Designing a minibinder against a bacterial ribonuclease P protein

A phenylalanine on one of the target's helices offers an aromatic ring in a site otherwise crowded with arginine and lysine. The target is the protein component of ribonuclease P, the enzyme that trims precursor tRNA, from a candidate-phylum bacterium. All structures here are computed, so every effect on binding is a prediction and not a measurement.

Target sequence: MLARQYRLKSSRDISRVFRTGRFGRSDSLLVKAAPNHLAYSRAVVVVSKKVDKRAVVRNRNRRRLVAELNKRWQTVRPGYDIVITVRADLAETDLAELQQQLSRSLAKAQVIAED

Starting binder, 94 residues: QHPKELSDEELEALLDRLEESLEILEQNPDLPNDVERFERMLAAIQFIDKRVRRNKKARKRLDKAWRRFMELFAAFYDFGDEDEDEEDEEEEDQ

Backbone model:
Amino acid sequence: MLARQYRLKSSRDISRVFRTGRFGRSDSLLVKAAPNHLAYSRAVVVVSKKVDKRAVVRNRNRRRLVAELNKRWQTVRPGYDIVITVRADLAETDLAELQQQLSRSLAKAQVIAED
Amino acid sequence: QHPKELSDEELEALLDRLEESLEILEQNPDLPNDVERFERMLAAIQFIDKRVRRNKKARKRLDKAWRRFMELFAAFYDFGDEDEDEEDEEEEDQ
Repeated sequence: MLARQYRLKSSRDISRVFRTGRFGRSDSLLVKAAPNHLAYSRAVVVVSKKVDKRAVVRNRNRRRLVAELNKRWQTVRPGYDIVITVRADLAETDLAELQQQLSRSLAKAQVIAED
Repeated sequence: QHPKELSDEELEALLDRLEESLEILEQNPDLPNDVERFERMLAAIQFIDKRVRRNKKARKRLDKAWRRFMELFAAFYDFGDEDEDEEDEEEEDQ
């Protein structure tokens, strides 16, 4: 669970991140990140409706990813707005694979160190 | 990296392709591979946006295509309820 100050909420800011952000993709995730000019980073997780038509399933996917993001939040570079899109169902993705995909996509978007 | 500017012809061709992709998704909301199409459009928009700075006509076309893109994105993706994550933090008294 991300603290409230780290949650990206503004549709205007989300739109800007999508339009101008750095791109980082993995099998199940698409990360876009852009500078925000704050002392800290913010993130939001969005889920494709094609993952599942049922909102309860999409929310489970979102909550699972937010939990993993929160565990590693200290490694995220400050000063970025980050939109993380779940592009495929995570139900059969084990925890280690999810953590690896999250790390890879964040690193490719240059919001964590690659090594 | 310093992205190179594109010629007007190159910008027009990229914008034509982007607008065609938007039209396909706008006319076919149930296409099976829309996630991949969506991601290709995002990449194309970003590519053009970095390279269009001095061409006002192309920027205007890109801004319009961007608005169309965001309408599709809102239709295809679930942002969740804004209060849902906040409620998880404040679960003590609700």

That phenylalanine is target F18. The binder's second and third helices lie against it, the following loop runs along the target strand containing V46 and V47, and an acidic fourth helix reaches toward target arginines. Every edit is to the binder and is made on the best design so far.

The first design combines D63S, F76Y, E82K and E86H, and its interaction with the target is predicted to suffer. Binder D63, in the third helix, pairs with target R19, a salt bridge that serine cannot make. F76 bonds to target K49 through its backbone, which tyrosine could also do. The other edits remove acids from the fourth helix, near target K9, R4 and R7. The variant has no reliable placement on the target, but lost charge attraction is a plausible cause.

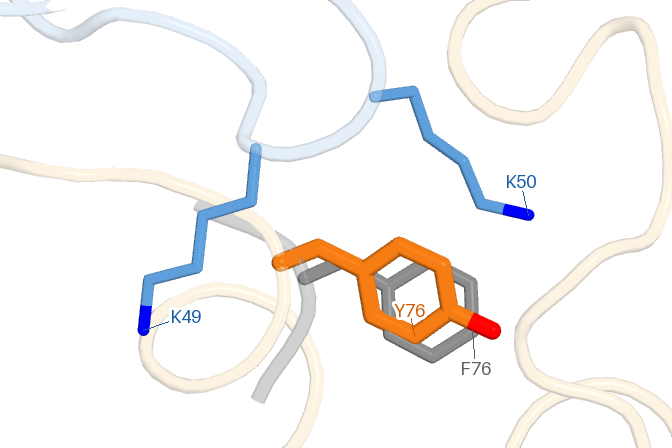
F76Y beside target K49 and K50, with the old side chain in gray, the new one in orange and target residues in blue. Each close-up shows one of several predicted models, with close polar atoms joined by dashes; the text follows the consensus of the predictions, so the two can differ.

The design with P29N, E39D, D78E and E84D looks like a worse binder in the prediction. Binder E39, in the second helix, pairs with target R25 and R87, while loop residue D78 pairs with target R58 and bonds to the backbone of V47. P29 and E84 have no lasting contacts. Charge is conserved, so the reach of the acids may matter, although the new contacts are too uncertain to read.

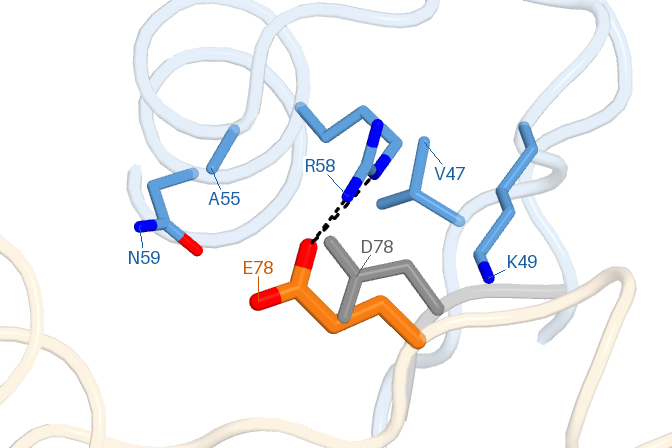
D78E with target V47, K49, R58 and N59.

With V35Q, F76M, D78N and E89D, the complex is predicted to form far less readily. Asparagine at 78 lacks the charge that pairs with target R58. The other edits shorten the acid facing target R4 and R7, make the second-helix contact with target R87 polar, and remove the ring at 76. No dependable arrangement emerges to separate these effects.

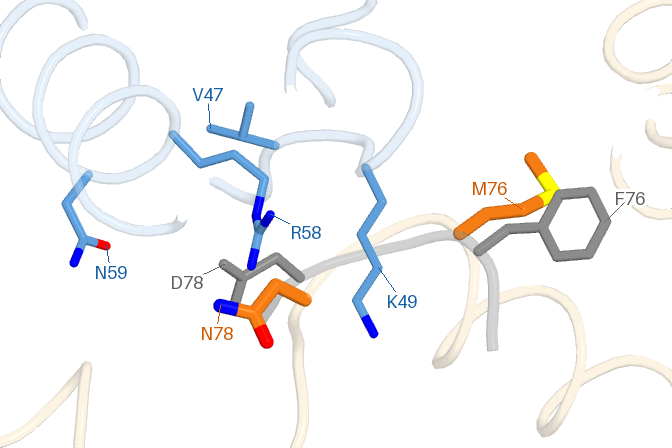
D78N and F76M with target V47, K49 and R58.

The modelled interaction suffers badly with V35H, W66Q and F73A. In the binder's third helix, W66 covers target S15, F18 and R19, and F73 rests on target F18 and V46. The variant's position is unresolved, but glutamine and alanine would leave much of this nonpolar patch uncovered.

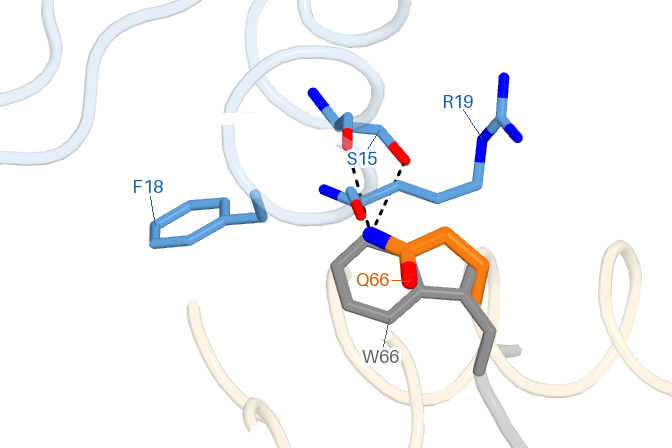
W66Q with target S15, F18 and R19.

The D34E and F73K design looks like a much worse binder in the model. Binder D34 only grazes target K50, and glutamate keeps its charge. F73K is the likelier cause, since it would bring a positive charge against target F18 and V46, though no trustworthy structure confirms this.

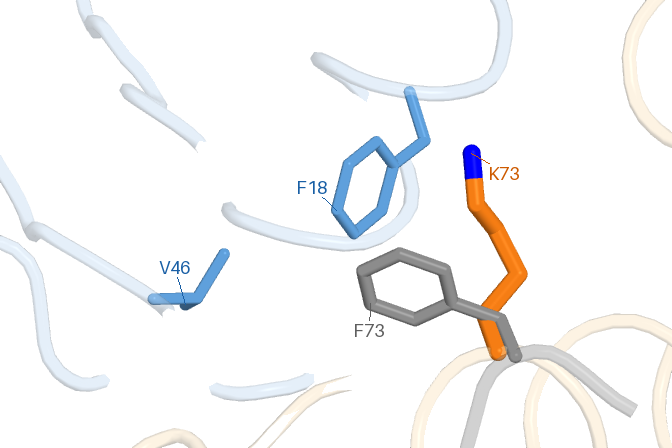
F73K with target F18 and V46.

After L31I, D78N, E82K and E89Y, the complex is expected to form far less readily. L31 makes no regular contact, but the other edits remove the acids that pair with target R58, R4 and R7 and put a lysine near target K9. The binder finds no clear position, plausibly because it is less suited to so basic a surface.

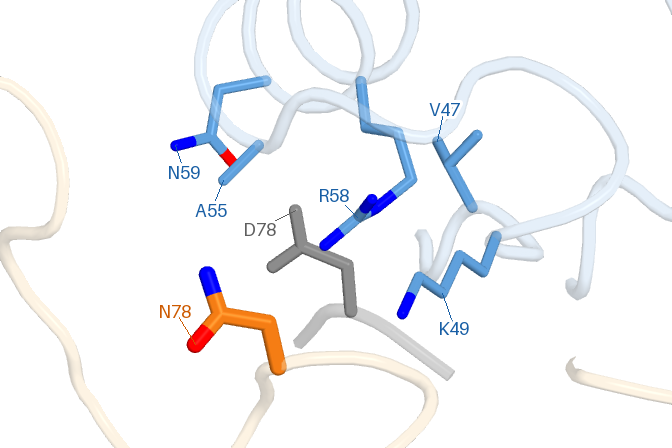
D78N with target V47, K49, R58 and N59.

With L42F, F73W and D78Y, the predicted interaction suffers heavily. Binder L42, in the second helix, lies against target F18 and K32, and F73 meets F18 as well. Enlarging both may crowd the patch, while tyrosine at 78 gives up the charge facing target R58. The variant's own geometry is uncertain.

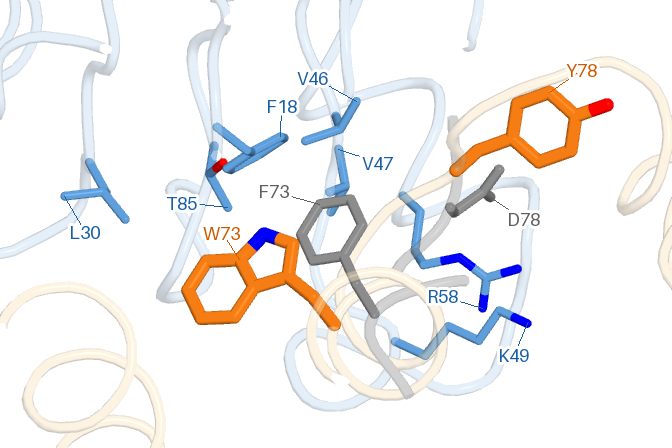
D78Y and F73W laid onto the earlier design's pose, with target F18, V46, V47 and R58.

The L31Y and Y77E design is predicted to be a far worse binder. Both positions are in loops, but only Y77 has steady contacts, lying against target S48 and T85. The variant cannot be placed reliably. A likely reading is that this uncharged spot suits a ring better than an acid, despite the positive charge around it.

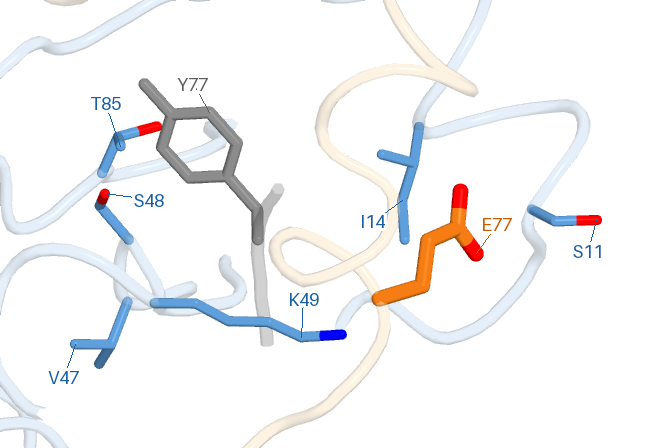
Y77E laid onto the earlier design's pose, with target V47, S48, K49 and T85.

With L62K, E84D, D88Q and E90K, the modelled complex forms less readily. Binder L62 and D88 only brush target R19 and R63 respectively, and E84 and E90 have no lasting partners. The old contacts explain little and the new ones are unresolved, though the shift toward positive charge may weaken attraction.

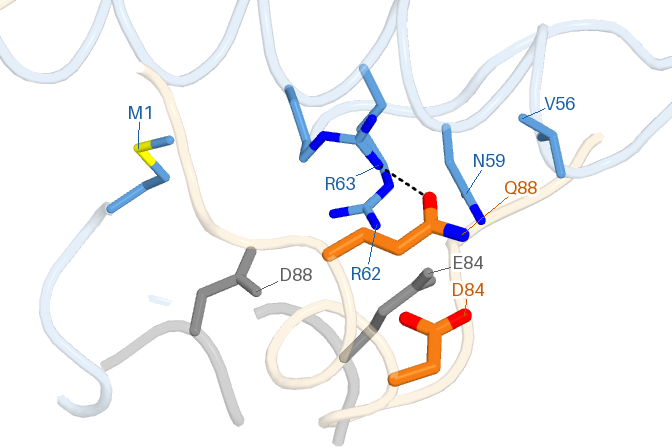
E84D and D88Q with target M1, N59, R62 and R63.

The interaction is predicted to suffer greatly with V35H, L42W, D63Q and Y77D. These edits put more bulk beside target F18, remove the acid paired with target R19 and replace the ring against target S48 and T85 with a charge. Any of them could contribute, and the model settles on no convincing arrangement.

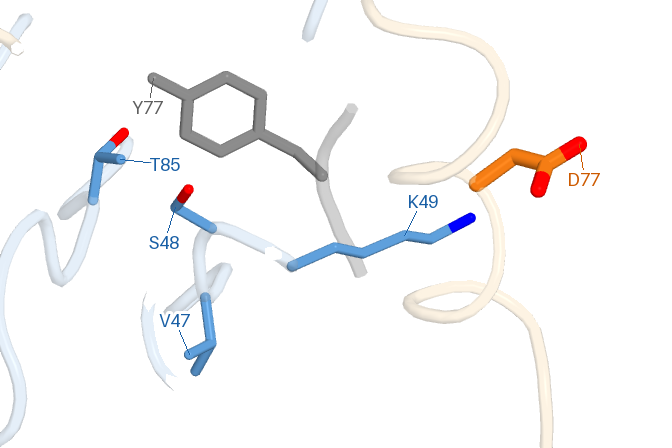
Y77D laid onto the earlier design's pose, with target V47, S48, K49 and T85.

The design with V35A, F73I, F79M and E84Q looks like a much worse binder in the prediction. Binder F73 and loop residue F79 together cover target I14, F18 and V46. Their replacements are still nonpolar, which suggests that ring shape matters. With other edits present and the variant's position unclear, that remains an inference.

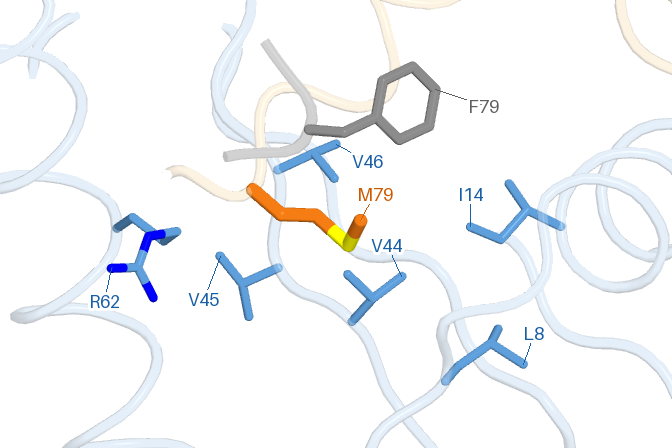
F79M with target L8, I14, V44 and V46.

After D30G, E39Q, F73I and Y77R, the complex is predicted to form much less readily. D30 has no steady partner, but the other edits neutralize the acid facing target R25 and R87 and remove the rings at 73 and 77. Arginine may also be repelled by nearby target K49. Again, the new contacts cannot be established.

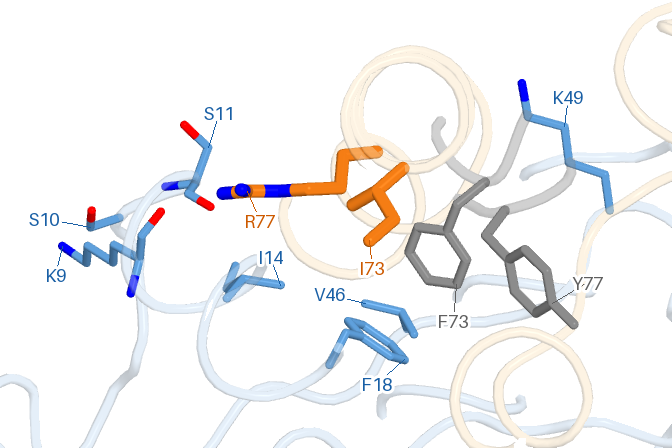
Y77R and F73I laid onto the earlier design's pose, with target I14, F18, V46 and K49.

The predicted interaction is essentially unaffected by E39Y, E84K, D88E and E90M. Binder Y39 trades the salt bridges with target R25 and R87 for contact with target F23, while staying against L30. The longer E88 reaches target R63, and binder E82 and D83 now pair with target R7 and K9. Positions 84 and 90 remain free. Gains and losses may cancel, and the starting binder remains the best design so far.

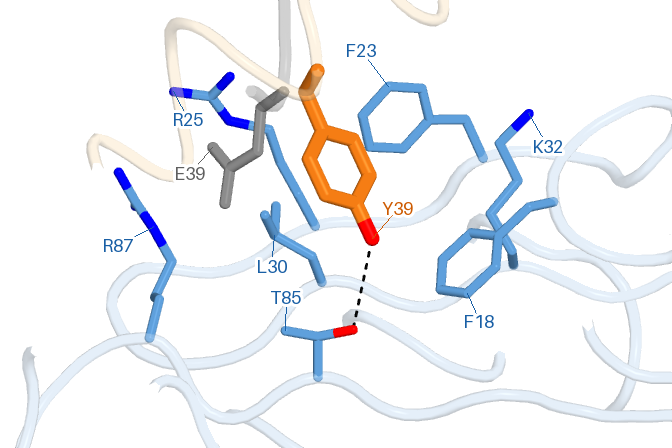
E39Y with target F23, R25, L30 and R87.

The design with E36D, F69V and E87I looks like a far better binder in the prediction and becomes the best design so far. In the second helix, D36 forms a salt bridge with target R87 that the longer glutamate does not. Neither 69 nor 87 in the binder makes steady contact before or after, and binder V35, E39 and L42 lose packing against target R87, L30 and F18 respectively. The contacts do not fully explain so large a gain, and no single edit can take the credit.

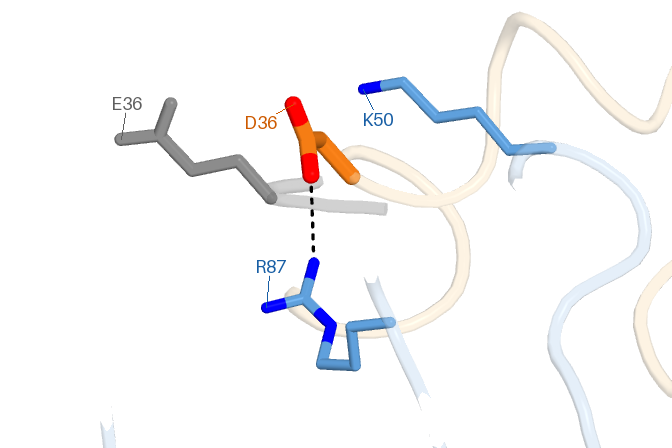
E36D with target K50 and R87.

With W66F and Y77F added, the complex is predicted to form more readily, and both edits are carried forward. Binder F66 keeps the contacts with target F18 and R19 and also lies against S15. F77 stays on target S48 and T85 while shifting from F18 and V46 toward V47. Binder P29 and L31 gain backbone hydrogen bonds to target K50, and D34 bonds to target S48. Slightly smaller, less polar rings may let the binder seat more snugly.

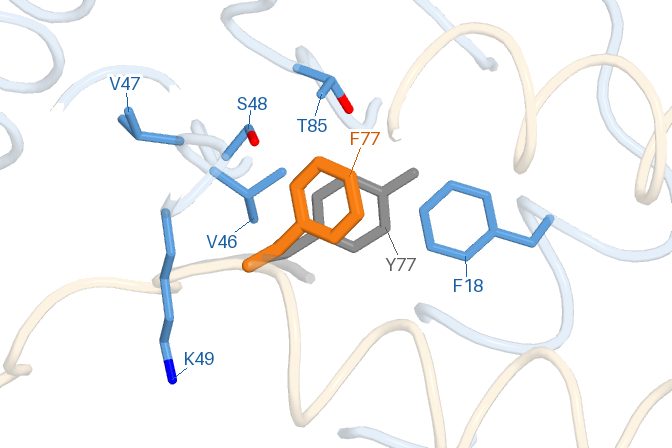
Y77F with target F18, V46, V47, S48 and T85.

The modelled interaction benefits from E39Y, E71K, F76L and E90M, and this becomes the best design so far. Binder E39 by now lies against target F23 and L30 without its salt bridges. Tyrosine keeps those contacts, reaches target F18 and hydrogen-bonds to T85. L76 retains the backbone bond to target K49, while K71 and M90 have no steady partners. Binder F38 gains contact with target F18 and Q46 bonds to target T20 and K32, although the new bonds from P29 and D34 and a contact from V35 are lost. E39Y and E90M also appear in the earlier neutral design, so any benefit from them probably depends on the accompanying edits.

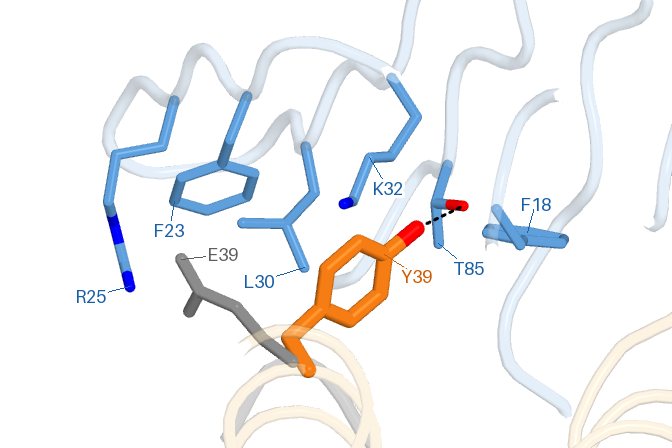
E39Y with target F18, F23, L30 and T85.

The design with E20R, D81P and E86S looks like neither a better nor a worse binder in the model and is not kept. Position 20, in the first helix, stays off the interface, and loop position 81 only skims target N59 and R62 either way. S86 loses the salt bridge with target R4, perhaps offset by new ones from binder D36 to target R25 and binder D85 to target R7.

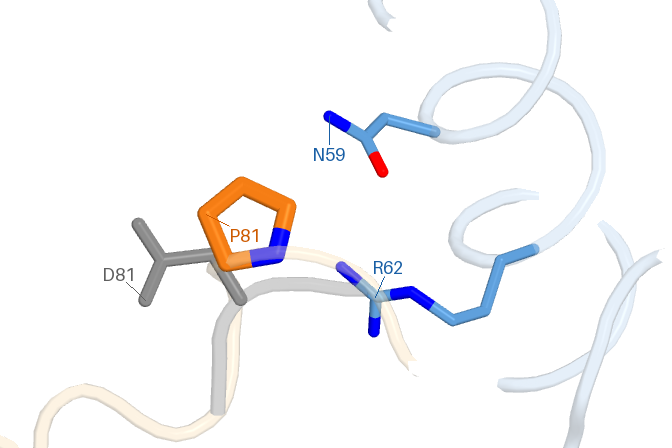
D81P with target N59 and R62.

With A75E and E86S, the complex is expected to form about as readily, and the edits are not kept. Position 75, at the end of the third helix, bonds to target K49 through its backbone with either side chain. The salt bridge with target R4 disappears again without an evident net cost, suggesting that it is dispensable.

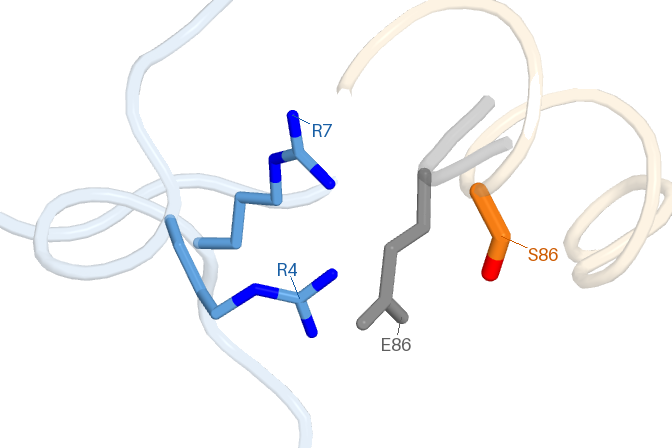
E86S with target R4 and R7.

The best design overall carries E36D, E39Y, W66F, F69V, E71K, F76L, Y77F, E87I and E90M. It is predicted to bind far better than the starting binder, and its interface is modelled with confidence.

Final sequence: QHPKELSDEELEALLDRLEESLEILEQNPDLPNDVDRFYRMLAAIQFIDKRVRRNKKARKRLDKAFRRVMKLFAALFDFGDEDEDEIDEMEEDQ

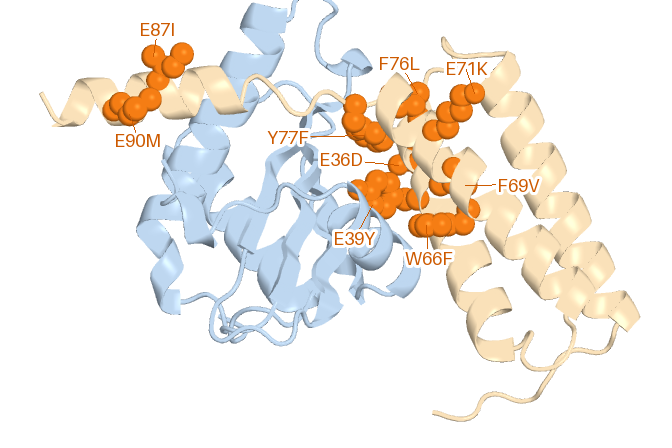
The final complex, with the target in pale blue, the binder in pale orange and side chains that differ from the start as orange spheres.

The predictions favor a nonpolar cover over target F18 and its neighbors I14, F23, L30 and V46, supplied by binder F38, Y39, L42, F66, M70, F73 and F79. They favor phenylalanine at 66, 73, 77 and 79, with F77 lying against target S48 and T85. Backbone bonds from binder 75, 76 and 78 hold target K49 and V47, and the side chains at 75 and 76 appear to have some freedom. Binder Q46 adds hydrogen bonds to target T20, G21 and K32.

Around this center, the predictions favor acids that reach basic partners: binder D78 for target R58, D36 for R87, D49 and D63 for R19, and D85 and D88 for R62 and R63 between them. The acid at 86 seems optional. They disfavor replacing the central rings with small or charged side chains, enlarging 42 or 73, changing D78 and removing several paired acids at once. Because the edits come in groups, these preferences are patterns across designs and not isolated effects.